# Mutations at the interface of an antibody Fv with a Neisseria DUF4265 protein

The starting design is an antibody Fv modelled against strands and adjoining loops of a DUF4265 domain-containing protein from Neisseria. All structures and binding effects here are computed rather than measured. Residues are numbered sequentially along each chain.

Target: MKSKLTVVYYDLESNIAEEILSGNIMPDGNFLIQEIPLFAPNLALNDIVAIEREDKMLFFDHLIKASGNTTINIVVLDHFPKDLLAAIEEHSGKIRKNGENYLSVNFPPKKYNSDLKGILNRYEEANILSYREACLGFS

Starting design: VH: QVQLVQSGAEVKKPGSSVKVSCKASGYTFNKSGINWVRQAPGQGLEWMGWILLRRRRAYYNPKFKGRVTITADKSTSTAYMELSSLRSEDTAVYYCARRENNLEEYYWGQGTTVTVSS VL: DIVMTQSPDSLAVSLGERATINCRSSQSVSSFGNTYLLEWYQQKPGQPPKLLIYKASSRASGVPDRFSGSGSGTDFTLTISSLQAEDVAVYYCFHMNIFNNTFGGGTKVEIK

Predicted starting complex, target first:
């Protein structure tokens, strides 16, 4: 059954925030996440999570089964490099944008590796972008 | 301008319950969360849980699972913390604290002393 | 669960001298854009705690600039560059997580 999951998190300014993720309620009552998380840490596309109902809303409770996908969050400080875009595509990455300067990238299991991490590190050291490994999947 | 005023001191017997109130004034109730923190005599600070005011969804320190209930009443701008099955080690000062989004400050109530003795 | 370990438990410092308080987490504190979900609190006897530092290094409103926070990963530091008499207090670090927030054990700062 298609539904929406609310995830509470602390944003970059230490403020309480909410993110809504699309997905499905499974026959066992757990929730399958079917949208790349933008902000919520420690979650990835296709994760299966336990939920808690409050009013007519579903709230994230805890992880049941990791999908093995990796979520990388990127803040663009100067520009988004073309070779990074190419590397993301080469590693089967899927991008979800939030405005012009924020991206969340999903990588399937084993696709986020040291080569891609090296590219991200070089641009971070050059103050071109800032990134975090919001959820590390299977390597 | 923001004030958090807590209910008065309580003396309780083991096995009973206590409910501490925390009334917010001088600011809108719905913008953030209310944390509950306690401090036993001569001890450090211990986080008990918090409530997200807009959704009235509470989160609890696992240590207190099953004994603590945190609620809020939007119409009176008051949050509540109820601790059940009281023990002597629950003797402490109980604080409510409000973190505002987009503020550099964290507002604390004056504290409520709860004494559990036979 | 994350454990926050402060050191030292108590510290005696001469007026005008530097005080350094350390906080170590059992797990890496999440960072993004050089922002850490870590705070420092000051508590004087008989008073509620007062926020000094948020995001590991940002001073709260009205906090004197002799207070500074630093650190990353698992290791964080509160520094009082020139200790004043009114700085005698217990200091706590605080890790923020929606599901379970954790105070350090506290560090008592006294005048030597």

Light-chain Leu37, Met96 and Ile98 gather around target Tyr10, while light-chain Phe32 lies against a patch that includes target Leu12, Val75, Tyr131 and Arg132. Light-chain Lys55 forms a salt bridge with target Glu13. Heavy-chain Arg55 and Arg57, in CDR-H2, rest on target Phe59 and pair with nearby glutamates, and CDR-H3 hydrogen-bonds along target Ser14 to Ile16.

## Light-chain Met96→Leu

This mutation is predicted to strengthen binding greatly, and the variant becomes the current lead. Both side chains sit in CDR-L3 against target Tyr10. With leucine, light-chain Asn101 gains a hydrogen bond to that tyrosine, and light-chain Phe32 adds contact with target Ser130. Leucine is shorter and less flexible than methionine, so it may seat the ring better while keeping its surroundings nonpolar.

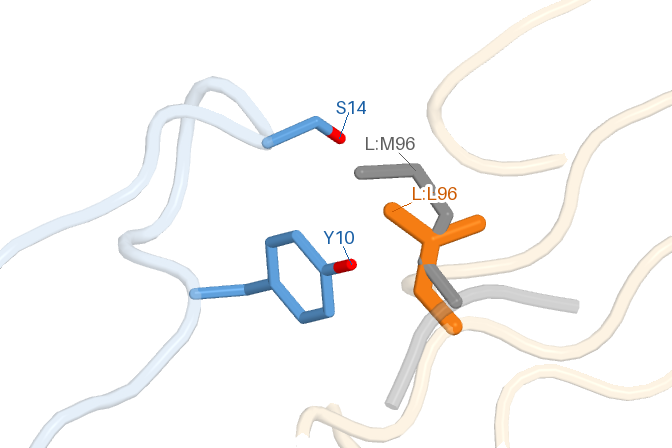
Light-chain Met96→Leu beside target Tyr10 and Ser14, with the old side chain in gray, the new one in orange and target residues in blue. Only one of the repeated predictions is pictured each time, with dashes for its possible hydrogen bonds; a bond that most other predictions lack is treated as absent in the text.

## Heavy-chain Tyr59→Ser

Computed binding goes down with serine at this CDR-H2 position, so tyrosine is retained. The tyrosine leans on target Val8, whereas serine makes no consistent contact. The salt bridge from heavy-chain Arg57 to target Glu54 also disappears, although the light chain gains contacts with target Tyr10 and Ser14. Serine is probably too short to cover the valine.

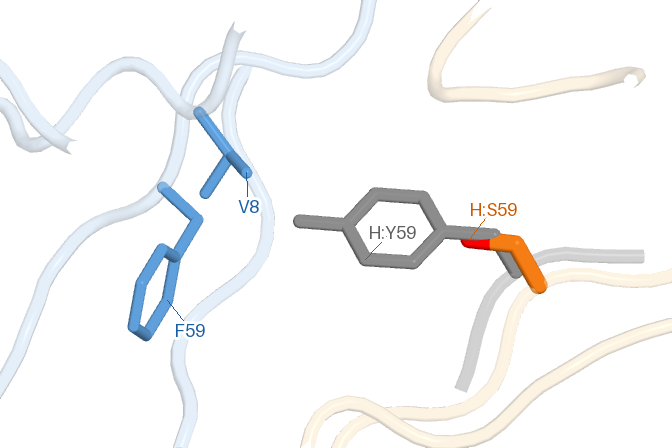
Heavy-chain Tyr59→Ser with target Val8 and Phe59.

## Light-chain Ser31→Arg/Leu96→Ile

Together these mutations are predicted to be severely damaging, and neither is kept. In the current lead, light-chain Ser31 only grazes target Arg132, and light-chain Leu96 rests on target Tyr10. The variant cannot be placed reliably on the target, so its contacts offer no explanation. Arginine adds bulk and charge to CDR-L1, and isoleucine branches closer to the backbone than leucine; either could disturb the fit.

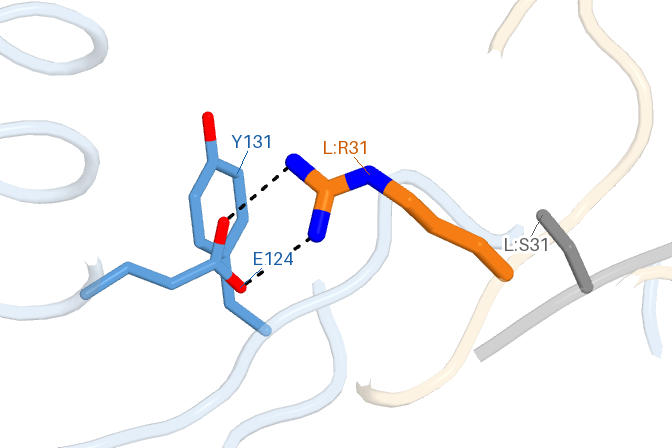
Light-chain Ser31→Arg with target Glu124 and Tyr131.

## Light-chain Phe32→Glu

Predicted binding is sharply reduced by glutamate here, and the current lead stands. The phenylalanine spans a broad patch that includes target Leu12, Ile74, Val75, Tyr102 and Tyr131. Without it, no dependable binding arrangement emerges. A likely reason is the cost of burying a carboxylate against largely nonpolar groups, even with target Arg132 nearby.

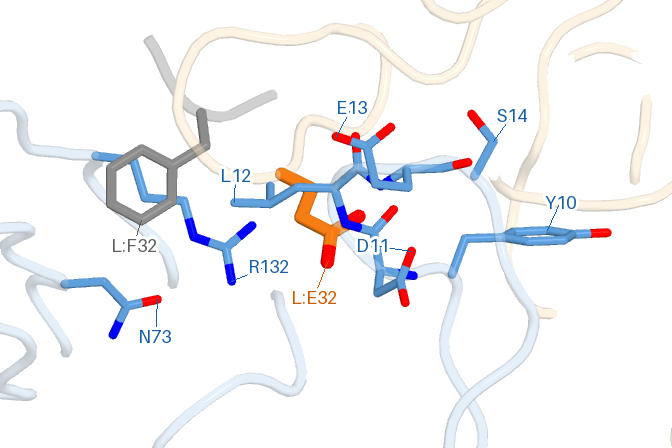
Light-chain Phe32→Glu, overlaid on the earlier design's pose, with target residues including Leu12, Asn73 and Arg132.

## Light-chain Leu96→Phe

The phenylalanine variant underperforms the current lead in silico and is dropped. Contact with target Tyr10 persists, but heavy-chain Trp50 and Tyr59 lose target Val8, and light-chain Phe32 loses target Ile74. Heavy-chain Leu52 newly meets target Ile16. These scattered changes suggest that the larger ring shifts how the Fv sits, so extra hydrophobic bulk need not help.

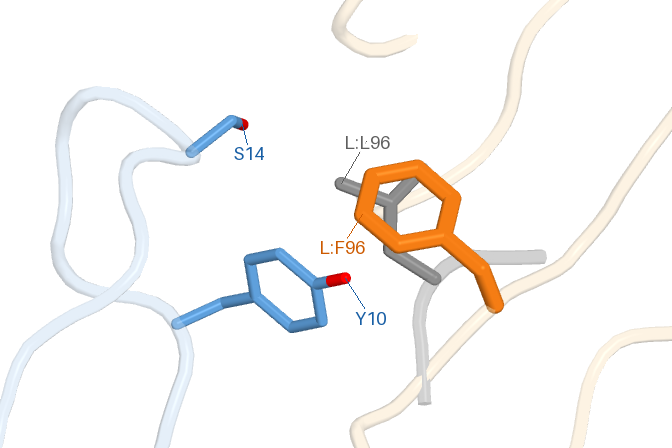
Light-chain Leu96→Phe with target Tyr10 and Ser14.

## Light-chain Ser31→Arg

On its own, this mutation is predicted to weaken binding, so serine stays. Where serine skims target Arg132, arginine forms a salt bridge with target Glu124 and a hydrogen bond to the backbone of target Tyr131. The backbone of light-chain Gly33 also gains a hydrogen bond to target Ser130.

These gains do not explain the result, though desolvating and ordering a long charged side chain may cost more than they return. The loss is smaller than for light-chain Ser31→Arg/Leu96→Ile, implying that isoleucine adds to the damage in that pair.

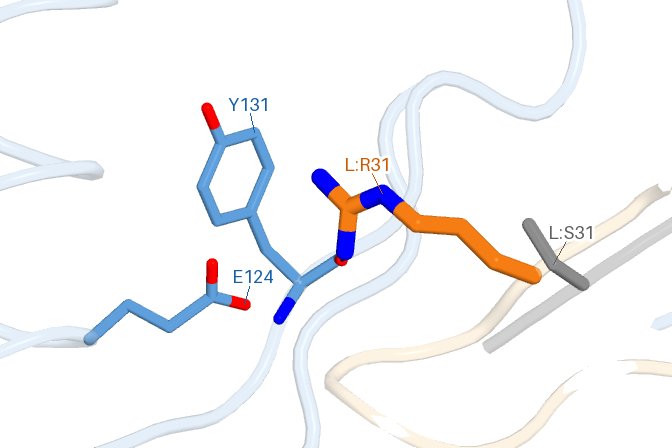
Light-chain Ser31→Arg near target Glu124 and Tyr131.

## Heavy-chain Arg57→Lys/Asn101→Glu

Computed binding goes up with this pair, and both mutations enter the current lead. Like the arginine, heavy-chain Lys57 lies against target Glu52 and Phe59 and forms a salt bridge with that glutamate. It touches target Glu54 but no longer makes a salt bridge there. In CDR-H3, the glutamate only brushes target Asn15, which the asparagine contacts more fully.

Heavy-chain Leu52 and Arg55 gain packing against target Glu18, while light-chain Phe32 loses target Ile74 and Tyr102. Lysine preserves a positive charge beside an acidic patch, but neither mutation can be credited separately.

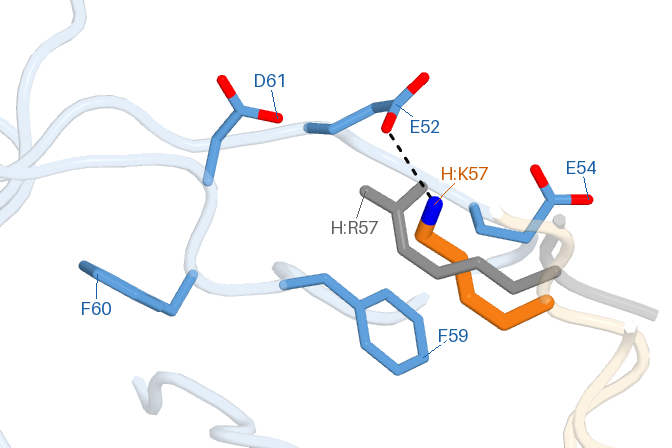
Heavy-chain Arg57→Lys with target residues including Glu52, Glu54 and Phe59.

## Heavy-chain Tyr59→Phe/Asn102→Ile and light-chain Asn97→Trp

This combination is predicted to weaken binding greatly and is discarded. In the current lead, heavy-chain Tyr59 covers target Val8, the backbone of heavy-chain Asn102 hydrogen-bonds to target Asn15, and light-chain Asn97 lies at the edge of target Tyr10. The variant's placement is too uncertain to assign new contacts. A lost hydroxyl, an altered CDR-H3 shape and crowding by tryptophan are all possible causes.

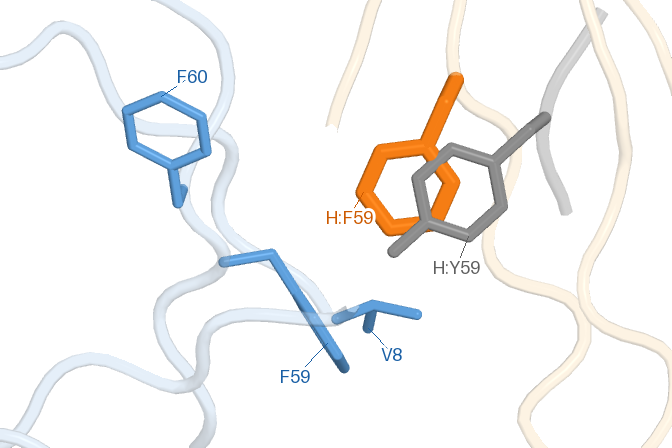
Heavy-chain Tyr59→Phe with target Val8, Phe59 and Phe60.

## Heavy-chain Tyr59→Val/Glu101→Pro

Predicted binding is reduced in this variant, leaving the current lead in place. Proline makes closer contact with target Asn15 than glutamate does, but valine gives up the tyrosine's hold on target Val8. Heavy-chain Lys57 also loses target Glu54, and light-chain Phe99 loses target Asp61. As with serine, a short side chain at heavy-chain position 59 appears to lack reach, although proline's backbone constraint could also contribute.

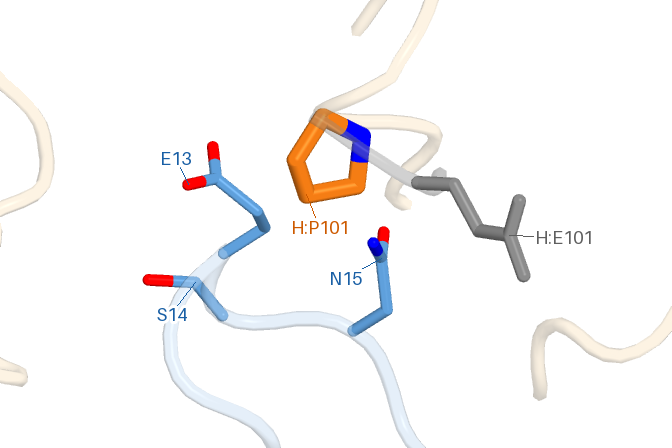
Heavy-chain Glu101→Pro with target Glu13, Ser14 and Asn15.

## Heavy-chain Lys57→Arg/Arg99→Tyr and light-chain Phe32→Tyr

Computed binding goes down steeply with these mutations, and none is carried forward. In the current lead, heavy-chain Lys57 pairs with target Glu52, heavy-chain Arg99 hydrogen-bonds to the backbone of target Ser14, and light-chain Phe32 meets target Leu12 and Arg132. The variant yields no trustworthy model of the complex. Earlier leads accommodate heavy-chain Arg57, so suspicion falls more on the tyrosines: one may forfeit the backbone bond, and the other may bury a hydroxyl. Neither is tested alone.

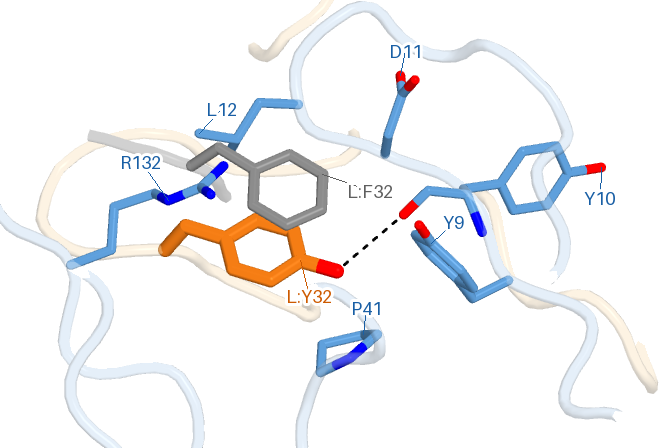
Light-chain Phe32→Tyr with target residues including Tyr10, Leu12 and Arg132.

## Heavy-chain Arg55→His

Histidine at this CDR-H2 position is predicted to be advantageous and joins the current lead. It replaces the arginine's salt bridge to target Glu18 with a hydrogen bond and keeps the contacts with target Met57 and Phe59. Heavy-chain Leu52 no longer touches target Glu18. A salt bridge thus seems unnecessary here, and a compact ring that can both donate a hydrogen bond and lie against nonpolar groups may suit this mixed surface better.

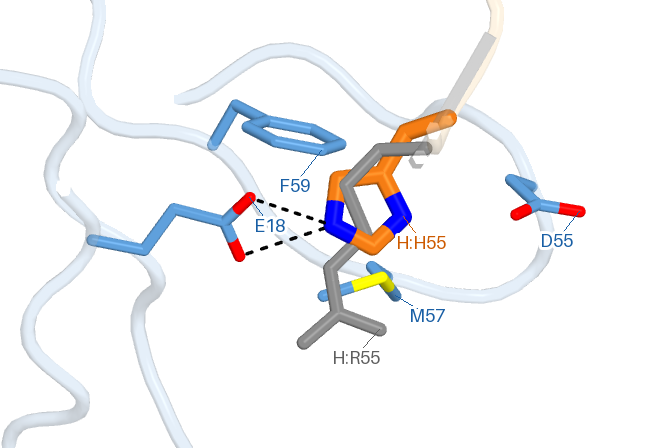
Heavy-chain Arg55→His with target Glu18, Asp55, Met57 and Phe59.

## Heavy-chain Arg56→Asn and light-chain Phe32→Leu/Gly33→Leu

This variant outperforms the current lead in silico and replaces it. Light-chain Leu32 retains the phenylalanine's contacts with target Leu12, Val75 and Ser130 to Arg132, losing target Asn73. Where glycine makes only glancing contact, light-chain Leu33 settles against target Val75 and Ser130, and its backbone hydrogen-bonds to that serine. Heavy-chain position 56 remains at the fringe of target Glu54.

Target Tyr10 loses its contact with heavy-chain Arg99 and its hydrogen bond with light-chain Asn101. Adjacent leucines plausibly cover the nonpolar patch better, but the individual contributions, including that of removing a positive charge, are unresolved.

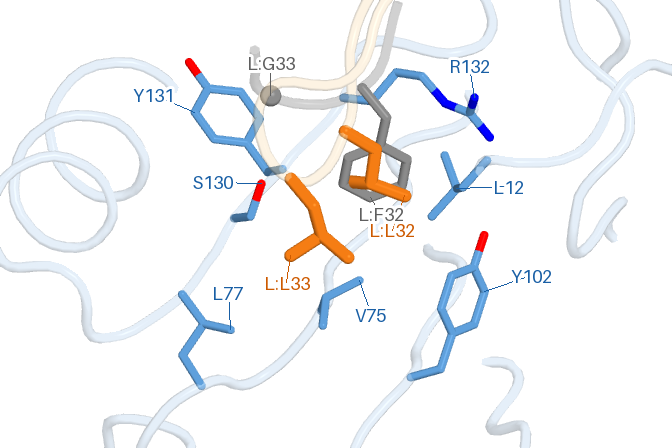
Light-chain Phe32→Leu/Gly33→Leu with target residues including Leu12, Val75, Ser130, Tyr131 and Arg132.

## Heavy-chain Asn56→Ala and light-chain Leu96→Asn

The pair is predicted to be highly damaging and is not adopted. Heavy-chain position 56 scarcely reaches target Glu54 with either side chain, and light-chain Asn96 still touches target Tyr10. Light-chain Lys55 shifts its packing from target Glu13 to Ser14, light-chain Phe99 loses target Asp61, and heavy-chain Arg99 regains target Tyr10. Replacing leucine with a polar amide beside the ring is the likelier cause, though this variant does not isolate it.

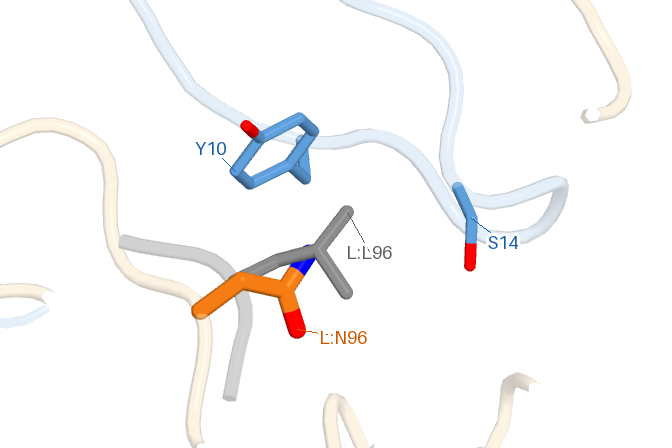
Light-chain Leu96→Asn with target Tyr10 and Ser14.

## Heavy-chain Leu103→Phe and light-chain Ser31→Thr/Leu96→Gln

Predicted binding is greatly reduced by this set, so the current lead is unchanged. Heavy-chain Phe103 turns a marginal contact with target Ser14 into a fuller one, and light-chain Thr31 remains peripheral. Light-chain Gln96 keeps contact with target Tyr10 and adds a hydrogen bond to it.

Although light-chain Leu32 gains target Asn73 and Tyr102, heavy-chain Trp50 loses target Val8 and heavy-chain Arg99 loses its bond to the target Ser14 backbone. The result again fits a preference for leucine over an amide at light-chain position 96, with the accompanying mutations as possible contributors.

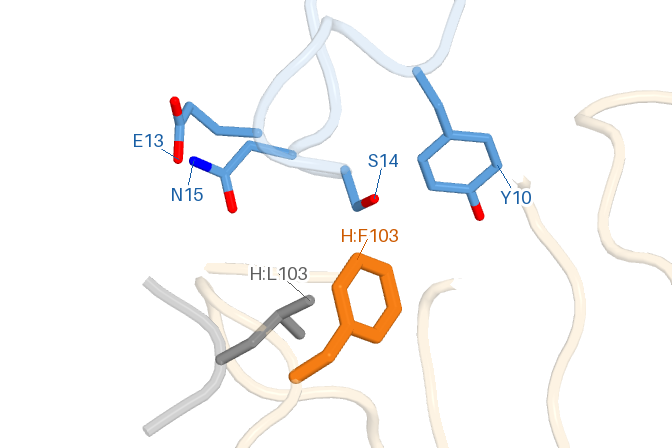
Heavy-chain Leu103→Phe with target Tyr10, Glu13, Ser14 and Asn15.

## The final design and what the predictions favor

The best design carries heavy-chain Arg55→His/Arg56→Asn/Arg57→Lys/Asn101→Glu and light-chain Phe32→Leu/Gly33→Leu/Met96→Leu. Its predicted binding is greatly improved over the start, and its interface is modelled with confidence.

Final design: VH: QVQLVQSGAEVKKPGSSVKVSCKASGYTFNKSGINWVRQAPGQGLEWMGWILLRHNKAYYNPKFKGRVTITADKSTSTAYMELSSLRSEDTAVYYCARREENLEEYYWGQGTTVTVSS VL: DIVMTQSPDSLAVSLGERATINCRSSQSVSSLLNTYLLEWYQQKPGQPPKLLIYKASSRASGVPDRFSGSGSGTDFTLTISSLQAEDVAVYYCFHLNIFNNTFGGGTKVEIK

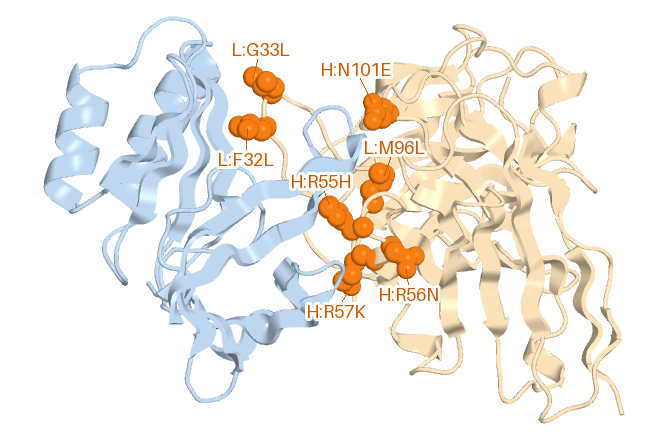
The final complex, with the target in pale blue, the binder in pale orange and side chains that differ from the start as orange spheres.

The predictions favor well-fitted nonpolar side chains on the light chain. Leucine at position 96, alongside light-chain Leu37 and Ile98 around target Tyr10, has the clearest support. Leucines at light-chain positions 32 and 33 suit the patch around target Leu12, Val75 and Ser130, though their evidence comes from a combined variant.

On the heavy chain, they favor His55 for hydrogen bonding to target Glu18, a positive side chain at position 57 beside target Glu52, and Tyr59 to reach target Val8. Every lead also retains heavy-chain Trp50 and Arg99.

They disfavor phenylalanine at light-chain position 96, glutamate at light-chain 32, arginine at light-chain 31 and short side chains at heavy-chain 59. Isoleucine and polar amides at light-chain 96 are probably also best avoided. On this surface, predicted binding appears to depend more on side-chain fit than on added salt bridges or hydrogen bonds.